Interviewer: The site mixes charged side chains with exposed loop backbone, all of which water already solvates well. A binder has to replace that water with partners that fit. What are the molecules?

Designer: The target is the response regulatory domain of the stage 0 sporulation protein A homolog from Clostridium acetobutylicum, and the binder is a nanobody. Nothing here is assayed: structures and effects on binding are all model predictions.

Interviewer: I have both chains, numbered sequentially rather than by an antibody scheme.

Target: SVLIADDNKEFCNILNDYLLNQSDMIVVGIAKDGVEALKLIENKKPDLVVLDIIMPRLDGLGVLEKLNNKDAENLPRIIVLSAVGQDKITQRAITLGADYYVVKPFDMDVFTNRIREMF

Starting nanobody: QVQLVESGGGLVQAGGSLRLSCTASGRTDSIGSMAWFRQAPGKERDRVSAIRLNNGLTWYHDSVKGRFTISRDNAKNTVYLQMNSLKPEDTAVYYCAASKRGLAREPDYYDYWGQGTQVTVSS

Computed backbone of the complex, before any changes:
Amino acid sequence: SVLIADDNKEFCNILNDYLLNQSDMIVVGIAKDGVEALKLIENKKPDLVVLDIIMPRLDGLGVLEKLNNKDAENLPRIIVLSAVGQDKITQRAITLGADYYVVKPFDMDVFTNRIREMF
Amino acid sequence: QVQLVESGGGLVQAGGSLRLSCTASGRTDSIGSMAWFRQAPGKERDRVSAIRLNNGLTWYHDSVKGRFTISRDNAKNTVYLQMNSLKPEDTAVYYCAASKRGLAREPDYYDYWGQGTQVTVSS
Repeated sequence: SVLIADDNKEFCNILNDYLLNQSDMIVVGIAKDGVEALKLIENKKPDLVVLDIIMPRLDGLGVLEKLNNKDAENLPRIIVLSAVGQDKITQRAITLGADYYVVKPFDMDVFTNRIREMF
Repeated sequence: QVQLVESGGGLVQAGGSLRLSCTASGRTDSIGSMAWFRQAPGKERDRVSAIRLNNGLTWYHDSVKGRFTISRDNAKNTVYLQMNSLKPEDTAVYYCAASKRGLAREPDYYDYWGQGTQVTVSS
């Protein structure tokens, strides 16, 4: 199961439609900001979160910081979406527990193949 | 796809120490977390400690906090459980397990298991 956390509605719709056509993937939710993402992670317990760094209220790094809690007993795998030129932010995301990062724009086939390799 | 091999079990007197090792091989990039479970005779398998492999975040059962330490050597694809101040109640078969999730509590979420290593703590 997959949770998408990105405030760009057009991108979320495109990604959601693509993943729903994959027989081995199910989208269990779409969050438009980090606060919503944290709630859905707790409520839906996804296997994977696709997490954009730039979001309102609580950004992707803030989500990662909240998930990097020593009391947490169940955590998803995490792919962070970044933009060209965000090397420092990407490195911080990996330190905070991101499993992989992907630079936008990306090839959907390559993206889903990466997901399959992680599982 | 992933094989887990434990070592380091044995017999030790109460108050003593042991270090368990678990080496993963195969498709290790599919592993998000690793854990140690233990099962005493007549009891259910309980999670003792866990570690999130990508950043080292750890978890410990209350019964072992302060006595056991889980750690990871990335270069060797190995996790360790340092067990200090051992008590007879720690006697059990210890299992290494790996999950595709970032962390997992329940045994059903662990996709790969070792064969187990016996730890016996005598009084």

Each mutant is compared with the baseline, the best design so far. What does p.Asn55Glu do in CDR2?

Designer: It gives a large predicted loss. The binder's Asn55 hydrogen-bonds to the target's Asn68 and rests against Gly97. With glutamate, the model finds no reliable placement. A longer, negative side chain that cannot donate a hydrogen bond may suit this spot poorly.

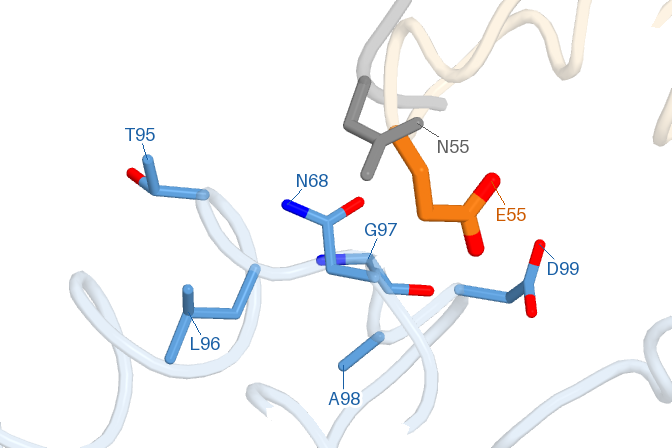
The p.Asn55Glu mutant overlaid on the baseline pose near target Asn68 and Gly97, with the old side chain gray, the new one orange and target residues blue. Each close-up shows one of several predicted models, with close polar atoms joined by dashes; a bond that most other predictions lack is treated as absent in the text.

Interviewer: And p.Arg101Ile, in CDR3?

Designer: That ranks lower. Arg101 forms a salt bridge with the target's Asp47 and hydrogen-bonds to the backbone of Lys45 and Pro46. Isoleucine's side chain can do neither, which plausibly explains why the pose becomes uncertain.

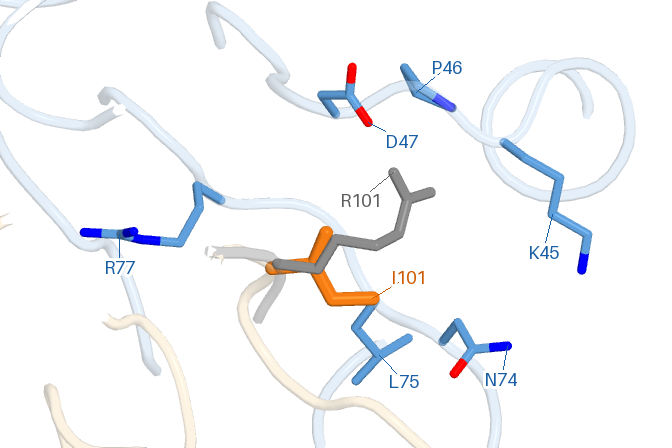
The p.Arg101Ile swap beside target Lys45, Pro46 and Asp47.

Interviewer: What about p.Gly32Ala in CDR1?

Designer: It is expected to hurt. Gly32 only grazes the target's Arg77, yet the alanine mutant has no dependable pose. So faint a contact explains little; the loop may need glycine's small size or flexibility.

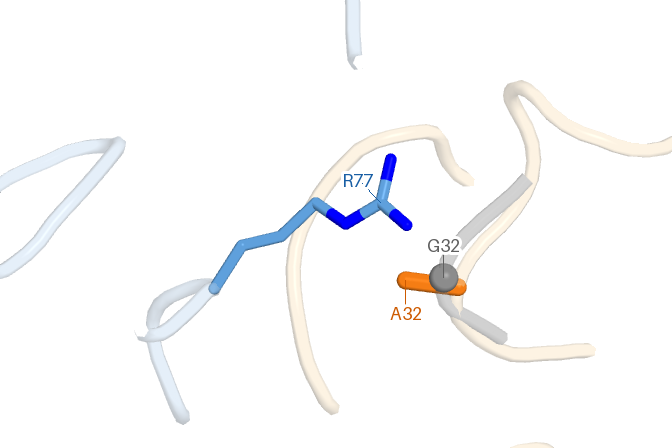
The p.Gly32Ala swap near target Arg77.

Interviewer: How does p.Gly102Ala fare in CDR3?

Designer: The calculation disfavors it. Gly102 hydrogen-bonds to the target's Leu75, backbone to backbone. Alanine keeps those backbone groups, but its methyl may crowd the approach or alter the loop, and no clear binding mode emerges.

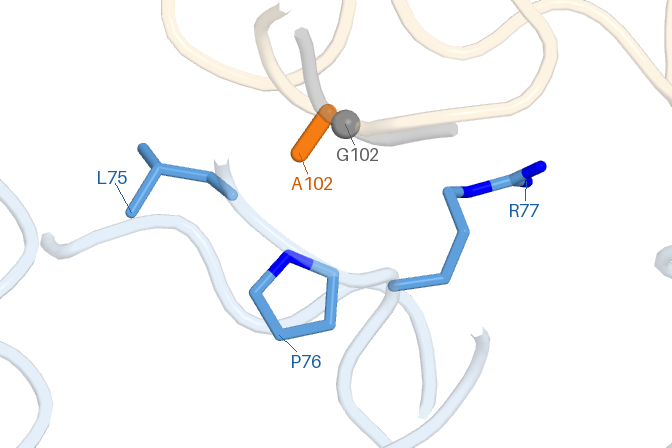
The p.Gly102Ala swap beside target Leu75, Pro76 and Arg77.

Interviewer: And its neighbor, with p.Leu103Val?

Designer: That is a predicted loss. Leu103 both pairs with the backbone of the target's Leu75 and packs against that residue. The valine mutant cannot be placed with confidence. Being shorter and branched next to the backbone, valine perhaps cannot reproduce the fit.

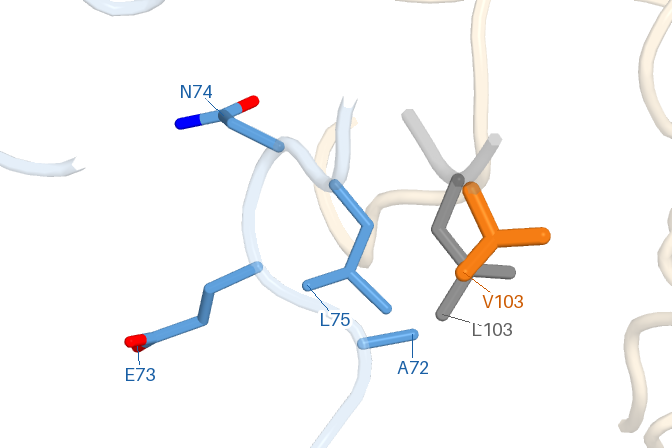
The p.Leu103Val swap along target Ala72 to Leu75.

Interviewer: What happens with p.Arg27His in CDR1?

Designer: It ranks about level, so the baseline stays. Arg27 hydrogen-bonds to the backbone of the target's Glu117, and histidine does too. That suggests this contact does not depend on arginine's full length or charge.

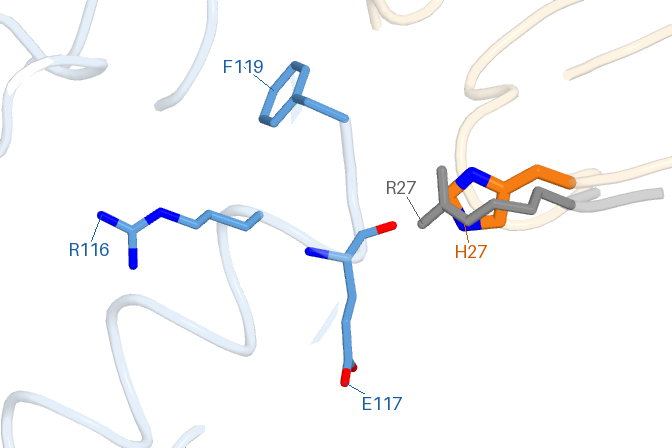
The p.Arg27His swap near target Arg116, Glu117 and Phe119.

Interviewer: And p.Gly32Ile in the same loop?

Designer: It ranks far lower. Glycine's light touch on the target's Arg77 gives way to an unresolved pose. Since alanine costs something and isoleucine more, I infer that there is little room for a side chain.

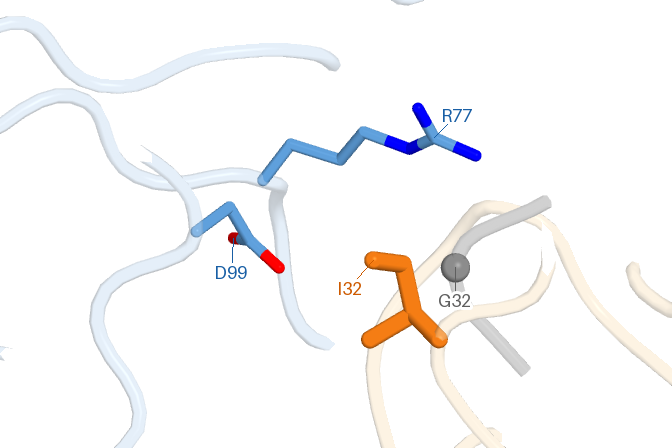
The p.Gly32Ile swap near target Arg77 and Asp99.

Interviewer: What does the model make of p.Gly102Glu?

Designer: It is strongly disfavored. Where glycine pairs with the backbone of the target's Leu75, glutamate leaves no trustworthy arrangement. As with alanine, crowding is a likely cause, perhaps worsened by burying a charge.

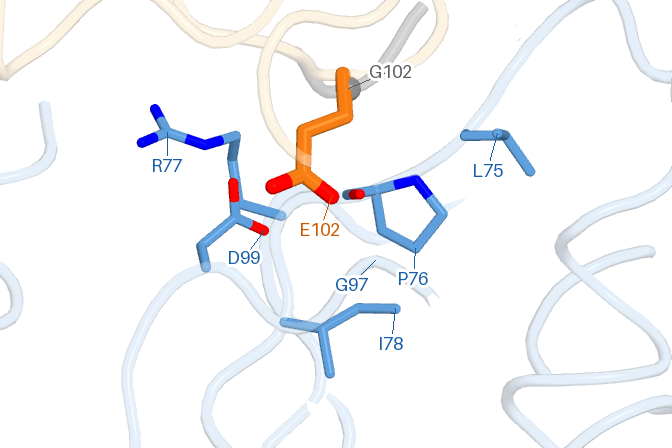
The p.Gly102Glu mutant overlaid on the baseline pose near target Leu75, Arg77 and Asp99.

Interviewer: How about p.Arg101His?

Designer: That is expected to hurt badly, and the pose is again uncertain. Histidine is short and mostly neutral, so it probably cannot replace arginine's bonds to the target's Asp47 and the nearby backbone. Together with isoleucine, it points to a need for reach and positive charge.

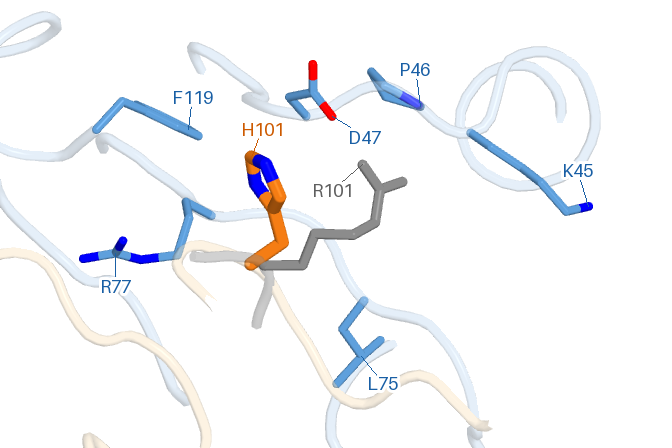
The p.Arg101His mutant overlaid on the baseline pose near target Lys45, Pro46 and Asp47.

Interviewer: What does p.Asn54Ser do in CDR2?

Designer: It brings a predicted gain and becomes the baseline. Asn54 hydrogen-bonds to the target's Asp99 and the backbone of Gly97, and lies against Gly97. Serine keeps the Gly97 contacts and packs against Asp99 instead of bonding to it.

Elsewhere, the binder's Arg27 gains a bond to the target's Arg116 backbone, and Asn55 settles against Leu96. The binder's Ser30 loses its backbone bond to Arg77, and Arg101 its bond to Lys45. The smaller side chain may let the nanobody seat itself better.

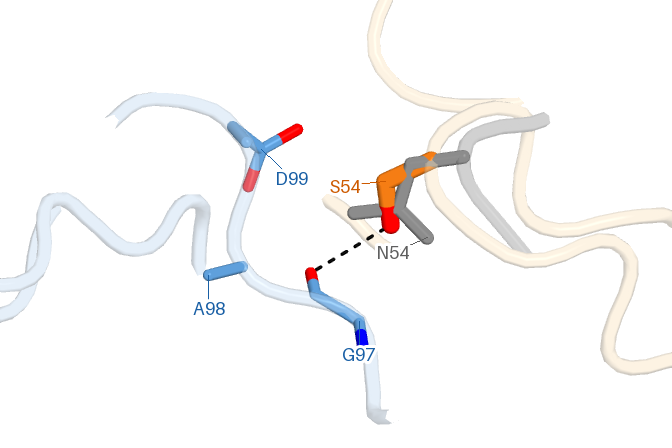
The p.Asn54Ser swap beside target Gly97, Ala98 and Asp99.

Interviewer: On that baseline, what about p.Arg105Leu in CDR3?

Designer: The predicted loss is large. Arg105 engages the target's Glu73 through backbone pairing, packing and a salt bridge. Leucine gives no convincing pose. It removes the charge and changes the shape, and this mutant alone cannot separate those effects.

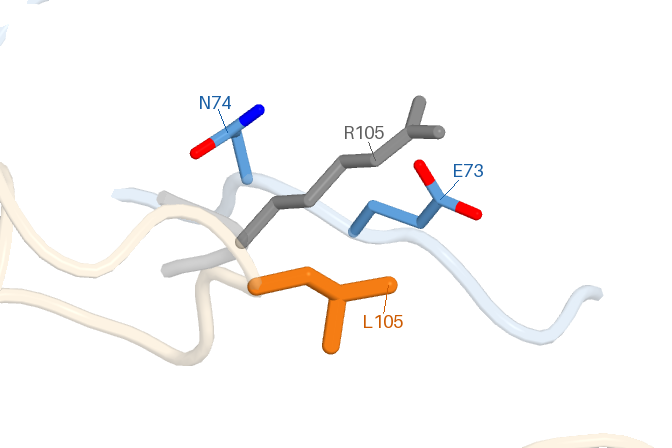
The p.Arg105Leu mutant overlaid on the baseline pose near target Glu73 and Asn74.

Interviewer: And p.Arg105Ala?

Designer: The calculation favors it, and it is carried forward. Alanine gives up the salt bridge and packing with the target's Glu73, but keeps the backbone pairing and adds a backbone bond to Asn74. The binder's Leu57 and Leu103 gain packing with the target's Asn69 and Asn74, respectively, while Arg52 trades a bond to Asn68 for one to the Leu96 backbone.

The salt bridge thus appears dispensable, as exposed ones often are, and lost charge alone cannot explain leucine.

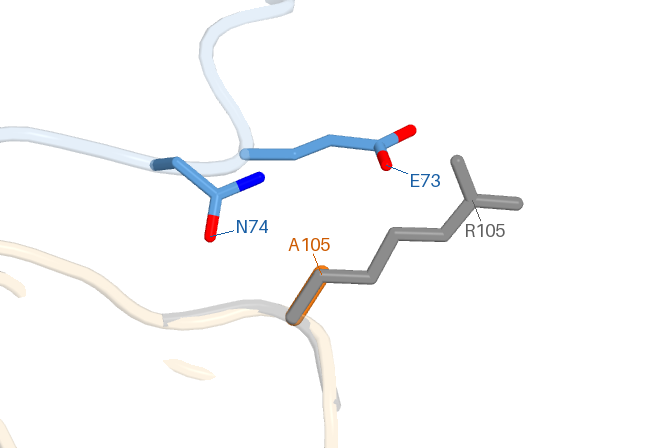
The p.Arg105Ala swap beside target Glu73 and Asn74.

Interviewer: From there, what does p.Ala105Ile do?

Designer: It ranks higher and is the new baseline. Isoleucine keeps the backbone pairing with the target's Glu73 and restores packing against it, though the bond to Asn74 goes. The binder's Arg52, Asn55 and Arg101 gain bonds to the target's Asn68, Thr95 backbone and Asn74, respectively. Meanwhile Lys100 loses its bond to Arg77, Leu103 its packing with Asn74, and Ala104 its pairing with Glu73.

Branching next to the backbone may steady the loop in a way leucine cannot, but the contacts do not settle why these isomers differ so much.

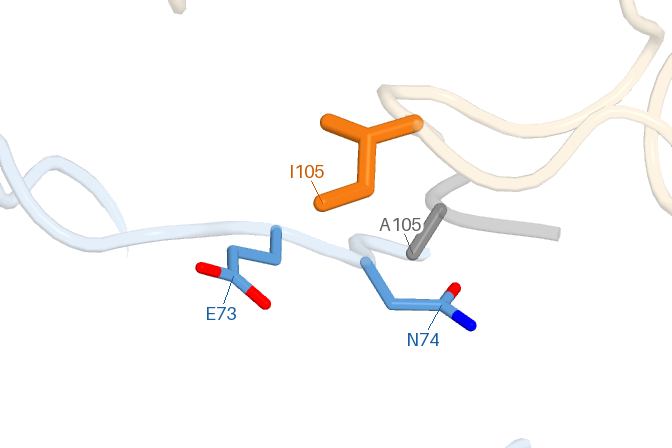
The p.Ala105Ile swap beside target Glu73 and Asn74.

Interviewer: How does p.Ile105Lys compare?

Designer: It is expected to hurt. Lysine retains the pairing and packing with the target's Glu73, adding a salt bridge there and a backbone bond to Asn74. The binder's Lys100 also regains its bond to Arg77. However, Arg101 loses bonds to the target's Asn74 and Leu75 backbone, and the binder's Tyr109 loses its bond to Asn74. Those neighboring contacts may be worth more than the charge pair.

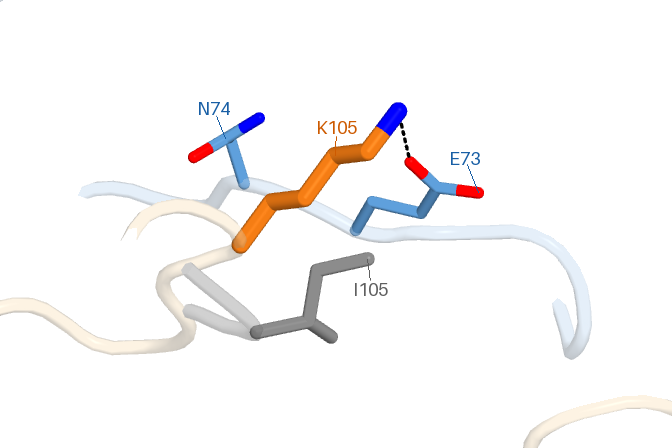
The p.Ile105Lys swap beside target Glu73 and Asn74.

Interviewer: And p.Ile105Trp?

Designer: It ranks far below the baseline. Isoleucine sits against the target's Glu73, whereas the tryptophan mutant has no well-defined pose. The broad, rigid ring may not fit along this loop.

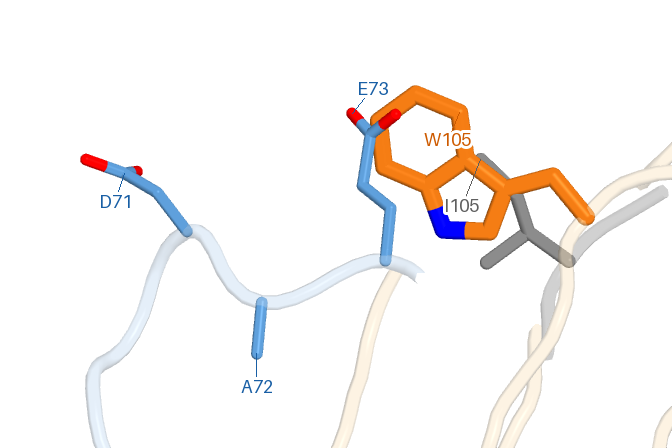
The p.Ile105Trp mutant overlaid on the baseline pose near target Asp71, Ala72 and Glu73.

Interviewer: What about p.Ser54Asn, restoring the starting residue?

Designer: That is a large predicted loss. Serine's contacts with the target's Gly97 and Asp99 give way to an uncertain pose. Asparagine does dock in the starting design, so its cost seems to depend on the residue at binder position 105. Both comparisons favor serine.

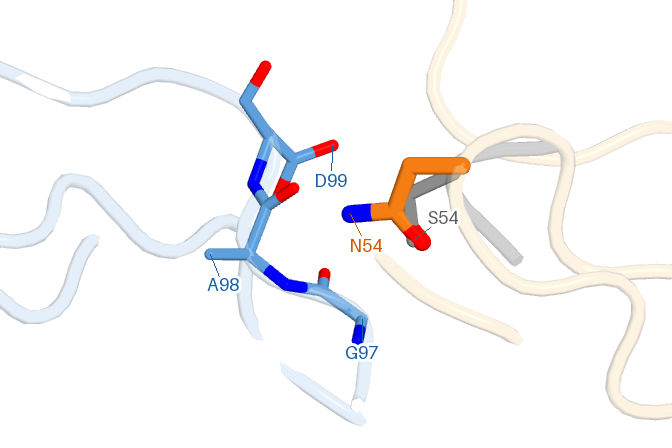
The p.Ser54Asn mutant overlaid on the baseline pose near target Gly97, Ala98 and Asp99.

Interviewer: And p.Tyr109Pro in CDR3?

Designer: It is heavily disfavored. Tyr109 hydrogen-bonds to the target's Asn74 and leans against it. With proline, no credible pose appears. Proline removes the aromatic ring and hydroxyl and constrains the backbone, and any of these could matter.

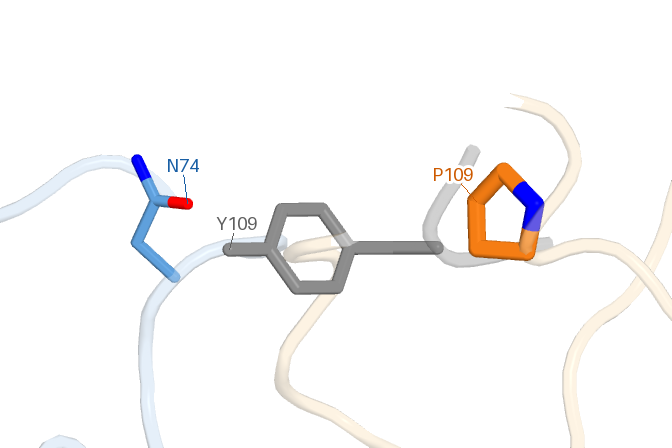
The p.Tyr109Pro swap near target Asn74.

Interviewer: Which design comes out best overall?

Designer: The one carrying p.Asn54Ser/p.Arg105Ile. It ranks far higher than the start, with moderate confidence in its predicted interface.

Final nanobody: QVQLVESGGGLVQAGGSLRLSCTASGRTDSIGSMAWFRQAPGKERDRVSAIRLSNGLTWYHDSVKGRFTISRDNAKNTVYLQMNSLKPEDTAVYYCAASKRGLAIEPDYYDYWGQGTQVTVSS

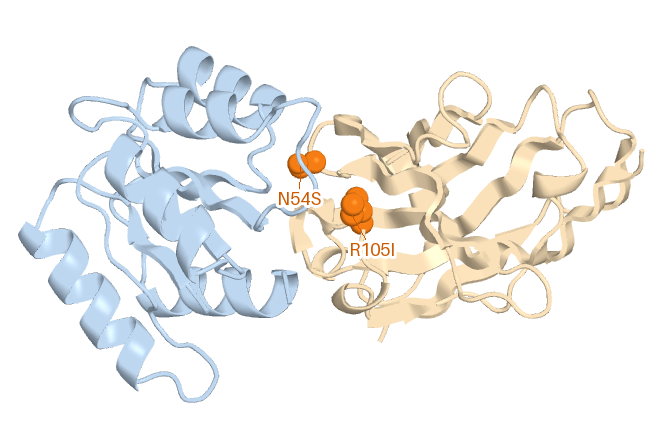
The whole final complex, with the target pale blue, the binder pale orange and the side chains that differ from the start as orange spheres.

Interviewer: So what does this target want from a binder?

Designer: The predictions favor a CDR3 that follows the backbone of target residues 73 to 75. On the binder, that means glycine at 102, leucine at 103 and isoleucine at 105, with Arg101 reaching the target's Asp47 and Tyr109 meeting Asn74. Around the target's Gly97, they favor a small serine at binder position 54 and a neutral asparagine at 55. The binder's Arg52 and Lys100 also contact the target, though neither is varied, and position 27 accepts arginine or histidine.

The calculation argues against adding side chains at binder positions 32 and 102, glutamate at 55, replacing Arg101, valine at 103 and proline at 109. At 105, it disfavors leucine and tryptophan, and prefers isoleucine's fit to a salt bridge with the target's Glu73.